Shaping a nanobody to a DUF35 domain-containing protein

A surface that mixes exposed hydrocarbon, acidic side chains and open backbone groups asks a binder to cover the greasy parts while finding partners for the polar groups it takes out of water. A DUF35 domain-containing protein from Erysipelotrichaceae poses this problem to a 125-residue nanobody. Every structure and binding outcome here comes from computation, and none from measurement.

Target sequence: MKRYTKNNHPVQKCHATVIGTSEQSYTPVPGYEPSRPLYEIQFETPDGPISFEVSRFAFPLLESGMKGELVWQGPDIISFEPWIQ

Starting binder, numbered sequentially along the chain: QVQLQESGGGLVQAGGSLRLSCTTSGFTSSIILISWFRQAPGEEREFVGAIRWKGRVIDYADSVEGRFTISRDNAKNTFYLQMNSLKTEDTAVYYCARLKAVYADGLREPNYDVWGQGTQVTVSS

Predicted structure:
């Protein structure tokens, strides 16, 4: 049985700003099903930009310009808590 | 501490209307959105709809769309669920819940950290 571990990636936190949102799908050939939409959010952080895939349910909650606490582990976003406007 | 309190439940005949309220108290500056859930006897808790505290409604469950409307009183920390054209299958305990952060999987039930006690809605035929 293959073990799955995230122990090589610490949970990281920083103050971040949402600087981009994108939704993309693609139908390469007529008659093929389109790919499922890819929902991505780009954050500006003190160490430069970083992007994460989010669910279709999380995507509409995020808008460019939001500032707050970004929490992630390796390639996976955990949460983003916006500061109050 | 943020607290949520539902009110406005009761007995109503099918085809009727009822308005529920969800009053927030305490420090509200970290509320991203309020969602309504409901739970019928013997069933799992079901999402009803969600509204951003500084914006418009972002979702309704298919089963209530067109009949239920979520709104906010701009002058108060109160959210409303207006329920029209009520059906017997709408009978449930209705809860409001707070989402304080955006999680990767969005509006799923475990992401809500504050829940009201619930208000009973009973729709008679």
């Amino acid at each position: 049985m293959k073990r799955y571990t995230k122990n090589n990636h610490p949970v990281q936190k920083c103050h971040a700003t949402v600087i981009g949102t994108s939704e993309q799908s693609y139908t390469p050939v007529p008659g093929y099903e389109p790919s499922r939409p890819l929902y991505e959010i780009q954050f500006e952080t003190p160490d430069g930009p970083i992007s994460f895939e989010v669910s279709r349910f999380a995507f509409p909650l995020l808008e460019s310009g939001m500032k707050g606490e970004l929490v992630w582990q390796g390639p996976d976003i955990i949460s983003f808590e916006p500061w109050i406007q | 501490q943020v607290q949520l309190q539902e009110s406005g439940g009761g007995l109503v005949q099918a085809g009727g209307s009822l308005r529920l309220s969800c009053t927030t108290s305490g420090f509200t500056s970290s509320i991203i959105l309020i969602s309504w859930f409901r739970q019928a006897p013997g069933e799992e808790r079901e999402f009803v709809g969600a509204i951003r505290w500084k914006g418009r409604v972002i979702d309704y469950a298919d089963s209530v769309e067109g009949r239920f409307t979520i709104s906010r009183d701009n002058a108060k920390n109160t959210f409303y669920l207006q329920m029209n054209s009520l059906k017997t299958e709408d009978t449930a305990v209705y809860y409001c819940a707070r989402l304080k952060a955006v999680y990767a999987d969005g509006l799923r039930e475990p992401n809500y950290d504050v829940w009201g006690q619930g208000t009973q809605v009973t729709v008679s035929s």

At the start, binder V102 in CDR3 lies against target A58, L61 and L62 and forms a backbone-to-backbone hydrogen bond with target F80. Binder L33 and L107 also cover target L61, while binder R52 and K100 form salt bridges with target E63 and E81, respectively. This design is the current lead until a variant is predicted to surpass it.

The first trial, S29Y, is predicted to be affinity-neutral. The CDR1 serine rests on target I84, which the larger tyrosine only grazes. Contacts appear elsewhere with target F57 and P60 but bring no clear benefit, and the serine stays.

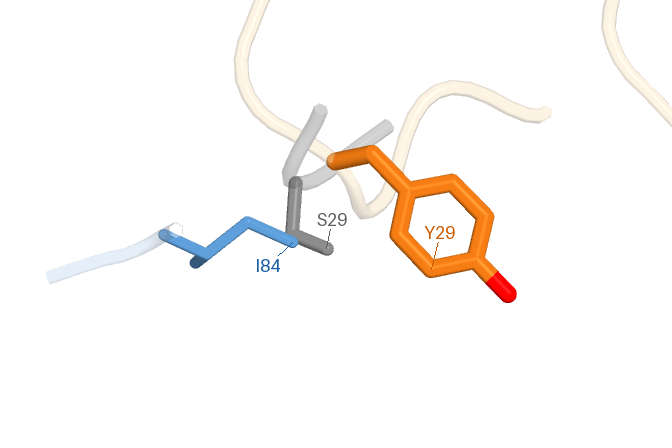
S29Y beside target I84, with the old side chain gray, the new one orange and the target blue. Here and below, any dashes link polar atoms that lie close in one sampled model; the discussion ignores those that don't recur across predictions.

Scoring S29F/L33I/I58V suggests poorer binding. The original residues meet target I84 and L61, though binder I58 does so only faintly. The variant cannot be placed reliably on the target, so contacts do not explain the loss.

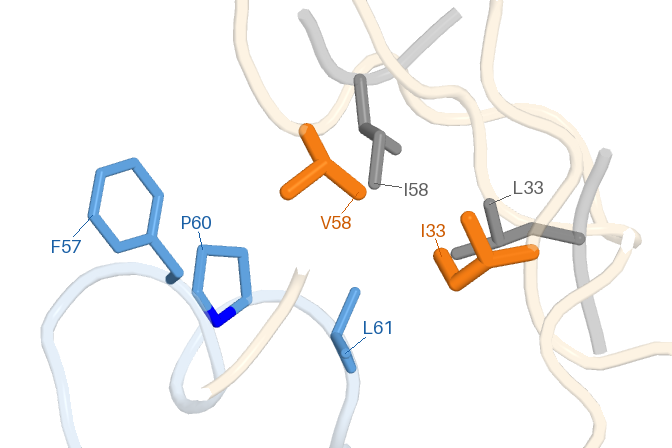
I58V and L33I with target F57, P60 and L61.

The K100N/A101F/V102F variant underperforms the current lead in predicted binding. It removes the charge paired with target E81 and puts aromatic rings where small side chains met target E81, A58, L61 and L62. Crowding is plausible, but there is no dependable pose to confirm it.

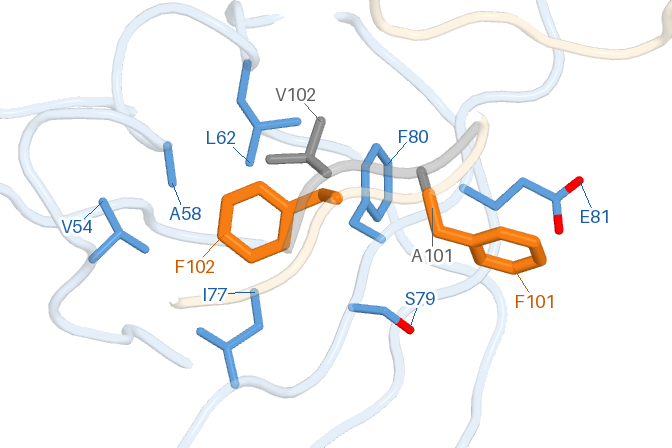
V102F and A101F with target A58, L62, F80 and E81.

R52K/A104G/D105P is computed to reduce affinity. Lysine keeps the charge that faced target E63, while glycine and proline alter backbone freedom where CDR3 hydrogen-bonds to target S55. The modelled complex is too uncertain to separate these effects.

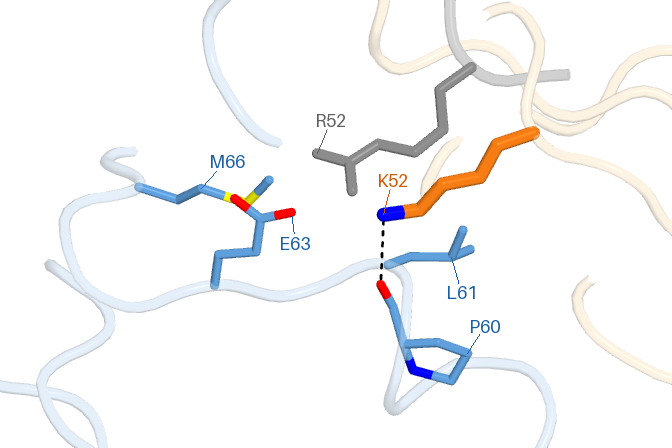
R52K with target P60, L61, E63 and M66.

Scoring S29F/L33I/A104K points to weaker binding, again without a trustworthy pose. A long cation replaces the alanine whose backbone bonds to target S55. S29F/L33I has now appeared in two unfavorable variants, which casts suspicion on the pair without isolating it.

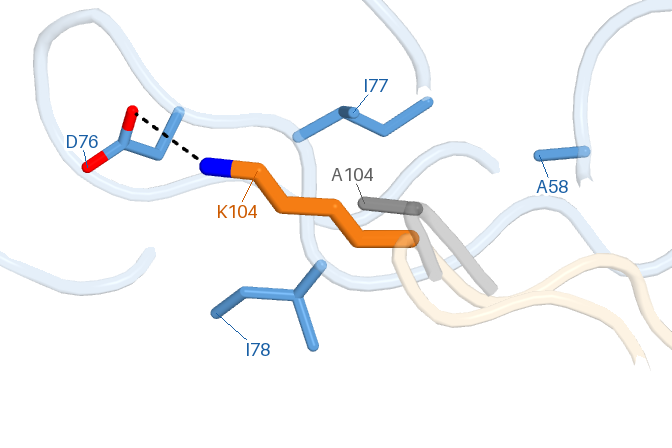
A104K with target A58, D76, I77 and I78.

V102P falls short of the current lead in modelled binding. Proline lacks an amide hydrogen and restricts the backbone, so it may disrupt both the hydrogen bond to target F80 and the valine's fit against target A58, L61 and L62. This is an inference, since no reliable pose emerges.

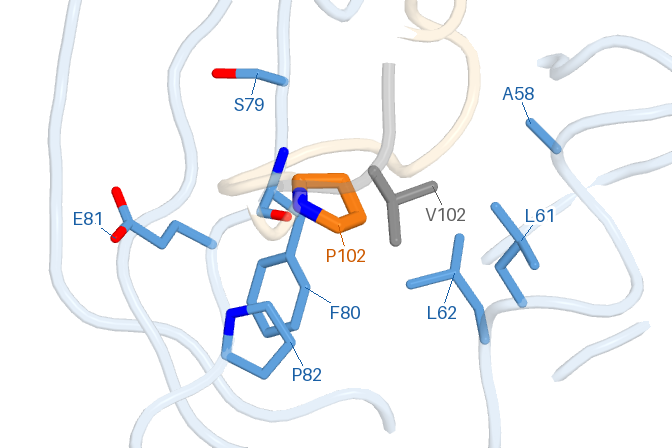
V102P laid onto the earlier pose, with target A58, L61, L62 and F80.

R52M/K54S/A101V/Y103R, still made on the starting design, is predicted to enhance affinity and becomes the current lead. Binder M52 trades the salt bridge for nonpolar contact with target L61, which binder L33 releases. Target E63 finds new partners in a hydrogen bond from binder S54 and a salt bridge from the unchanged R56. That arginine also bonds to the backbone of target P60, and binder I58 settles against the same proline. Binder V101 keeps the contact with target E81, while R103 sits more loosely on target S79 than tyrosine did. The new division of labor in CDR2 may explain the gain, though no single change can take the credit.

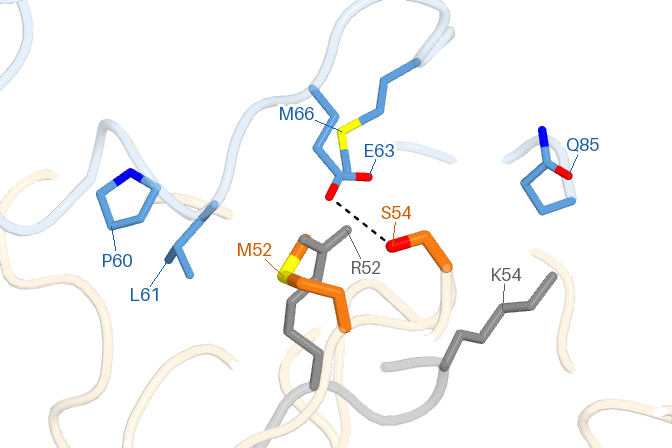
R52M and K54S with target P60, L61, E63 and Q85.

Scoring M52V/V101I/V102K suggests far poorer binding. Valine shortens the side chain that reached target L61, and lysine brings a charge to the nonpolar patch at target A58, L61 and L62. Either could be costly, as could the extra bulk beside target E81, but the variant's placement is unresolved.

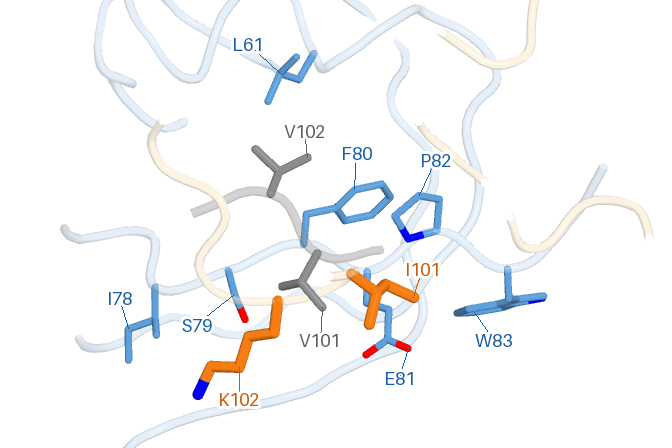
V102K and V101I laid onto the earlier pose, with target L61, F80 and E81.

The S29M/S30L/W53Y/S54K variant trails the current lead in predicted binding. It enlarges two serines that skim target residues E81 to I84 and removes the hydroxyl bonded to target E63. Binder W53 had no consistent contact to lose. Without a credible pose, the cause stays open.

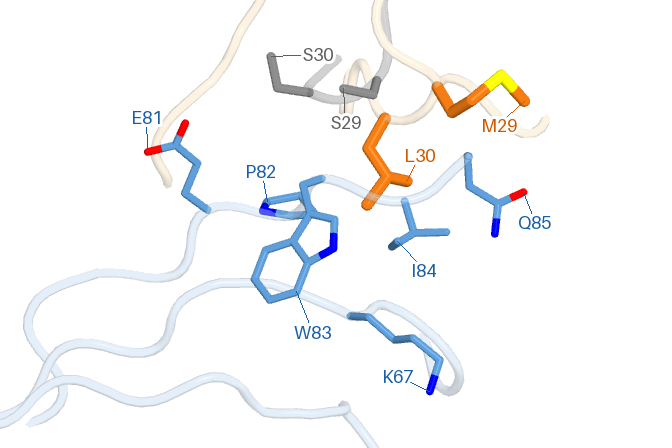
S30L and S29M laid onto the earlier pose, with target E81, P82, W83 and I84.

I58Y/K100A/Y112F is computed to raise affinity and is carried forward. Where isoleucine rested on target P60, binder Y58 covers both P60 and L61 and hydrogen-bonds to the backbone of target F57. Tyrosine suits such a spot, offering a ring for the hydrocarbon and a hydroxyl for the backbone. Binder I32 and L99 also close on target L61, although binder V102 loses touch with target A58. Binder K100 had already lost its salt bridge, and position 112 makes no lasting contact either way, so Y58 is the likeliest contributor, though it is not tested alone.

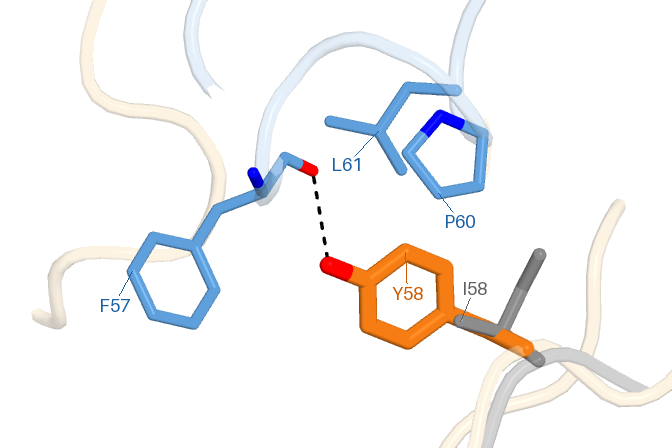
I58Y with target F57, P60 and L61.

Scoring S30H/R56F/D105K indicates much weaker binding. The binder adopts a different pose in which none of the new residues steadily meets the target. Binder S30 had touched target E81 and bonded to the backbone of P82, while binder R56 had engaged target P60 and E63 through polar interactions that phenylalanine cannot supply. Losing these links may be what dislodges the pose.

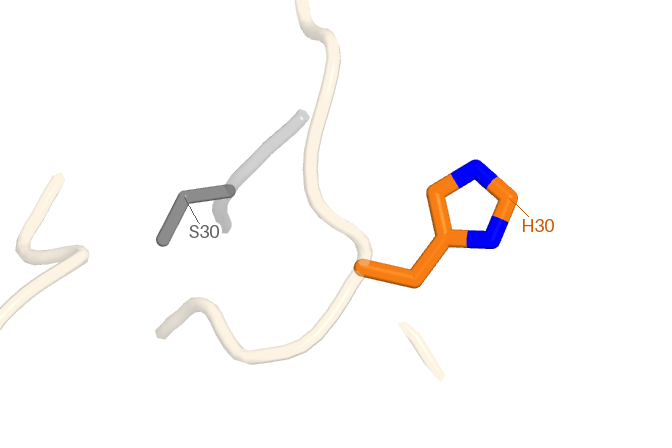
S30H with the old binder laid onto the new pose and no target residue near enough to draw.

D105S underperforms the current lead in computed binding. The aspartate only brushes target S55 and F57, and serine holds no contact. So small a difference does not readily explain the loss.

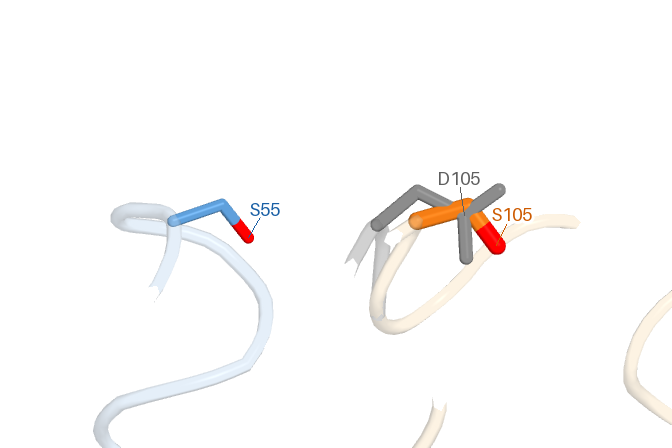
D105S with target S55.

A104E is predicted to be an affinity-enhancing change and joins the current lead. Glutamate preserves the bond from the binder's backbone to target S55, lies along target V54 and S55, and adds hydrogen bonds to both the backbone and the side chain of that serine. A carboxylate can accept from an amide and a hydroxyl together, which probably explains its value on an otherwise acidic site. Binder M52, V102 and R103 also gain contact with target E63, A58 and S79, respectively, while binder I32 leaves target L61.

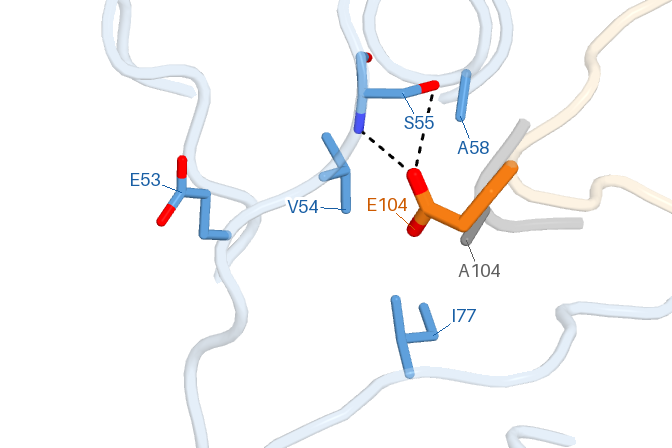
A104E with target E53, V54, S55 and A58.

Scoring Y58I/A100N/V101A/V102P suggests far poorer binding. It gives up the tyrosine bonded to target F57, trims the side chain on target E81 and again puts proline opposite target F80. No pose is dependable, but proline was already unfavorable alone and probably contributes.

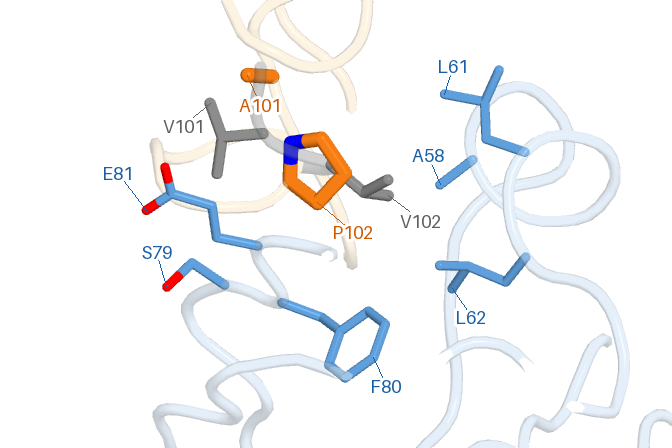
V102P and V101A with target L61, L62, F80 and E81.

V101I falls far behind the current lead in predicted binding. With just one more carbon, the side chain leaves target E81 and merely grazes target L61, L62 and F80. The pose shifts, and although binder L33 regains target L61, binder R56 and Y58 lose their bonds to the target backbone and binder S30 leaves target W83. The position appears to have a tight size limit, which may also have hurt M52V/V101I/V102K.

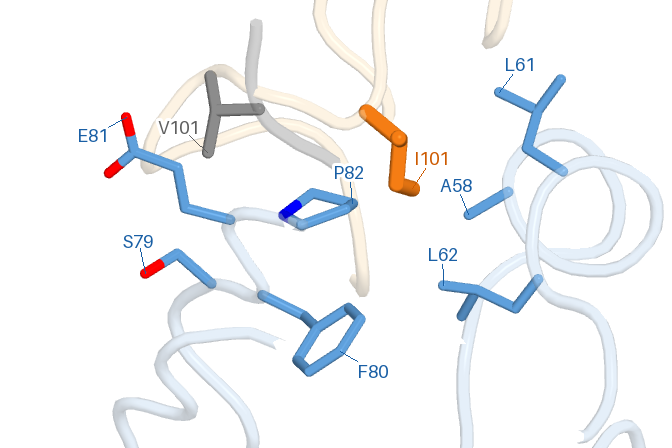
V101I with target L61, L62, F80 and E81.

E104Y is modelled as a strongly affinity-reducing change. Tyrosine still lies on target V54 and S55 and keeps the bond made by the binder's backbone, but the carboxylate's hydrogen bonds vanish. Binder I32 and L33 gain target L61, while binder S30 and R103 lose target W83 and S79. Covering this surface seems to be no substitute for matching its hydrogen-bond donors, and the glutamate stays.

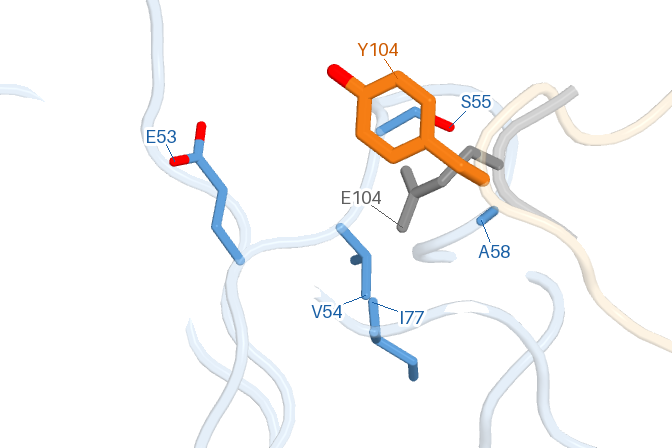
E104Y with target E53, V54, S55 and A58.

The best design overall carries R52M/K54S/I58Y/K100A/A101V/Y103R/A104E/Y112F. It is predicted to bind far better than the start, with moderate confidence in the modelled interface.

Final sequence: QVQLQESGGGLVQAGGSLRLSCTTSGFTSSIILISWFRQAPGEEREFVGAIMWSGRVYDYADSVEGRFTISRDNAKNTFYLQMNSLKTEDTAVYYCARLAVVREDGLREPNFDVWGQGTQVTVSS

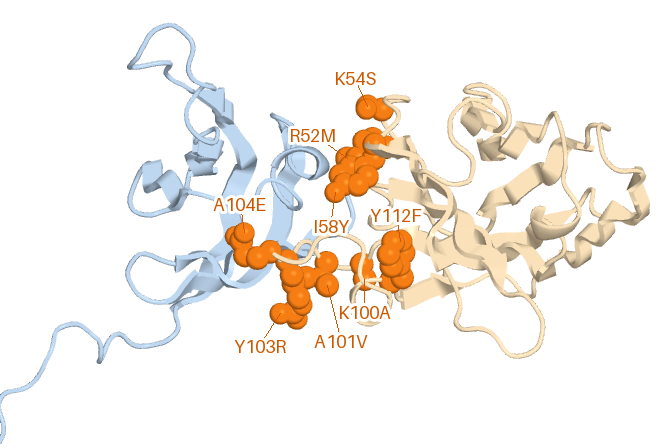
The whole final complex, with the target pale blue, the binder pale orange and side chains that differ from the start as orange spheres.

The predictions favor a binder that surrounds target L61 with nonpolar groups and satisfies the polar groups around it. Binder M52, Y58, L99, V102 and L107 provide the cover, with V102 also pairing its backbone with target F80. At the rim, the favored arrangement has binder S54 and R56 sharing target E63, binder R56 and Y58 bonding to the target backbone, and a carboxylate at binder position 104 gripping target S55. Binder F27, S30 and I32 extend the interface over target P82 to I84. The single changes argue against enlarging binder V101 to isoleucine, placing proline at 102, exchanging E104 for tyrosine or replacing D105 with serine. Less directly, the combined changes warn against bulk or charge at binder position 102, large residues at 30, and stripping target E63 of its partners.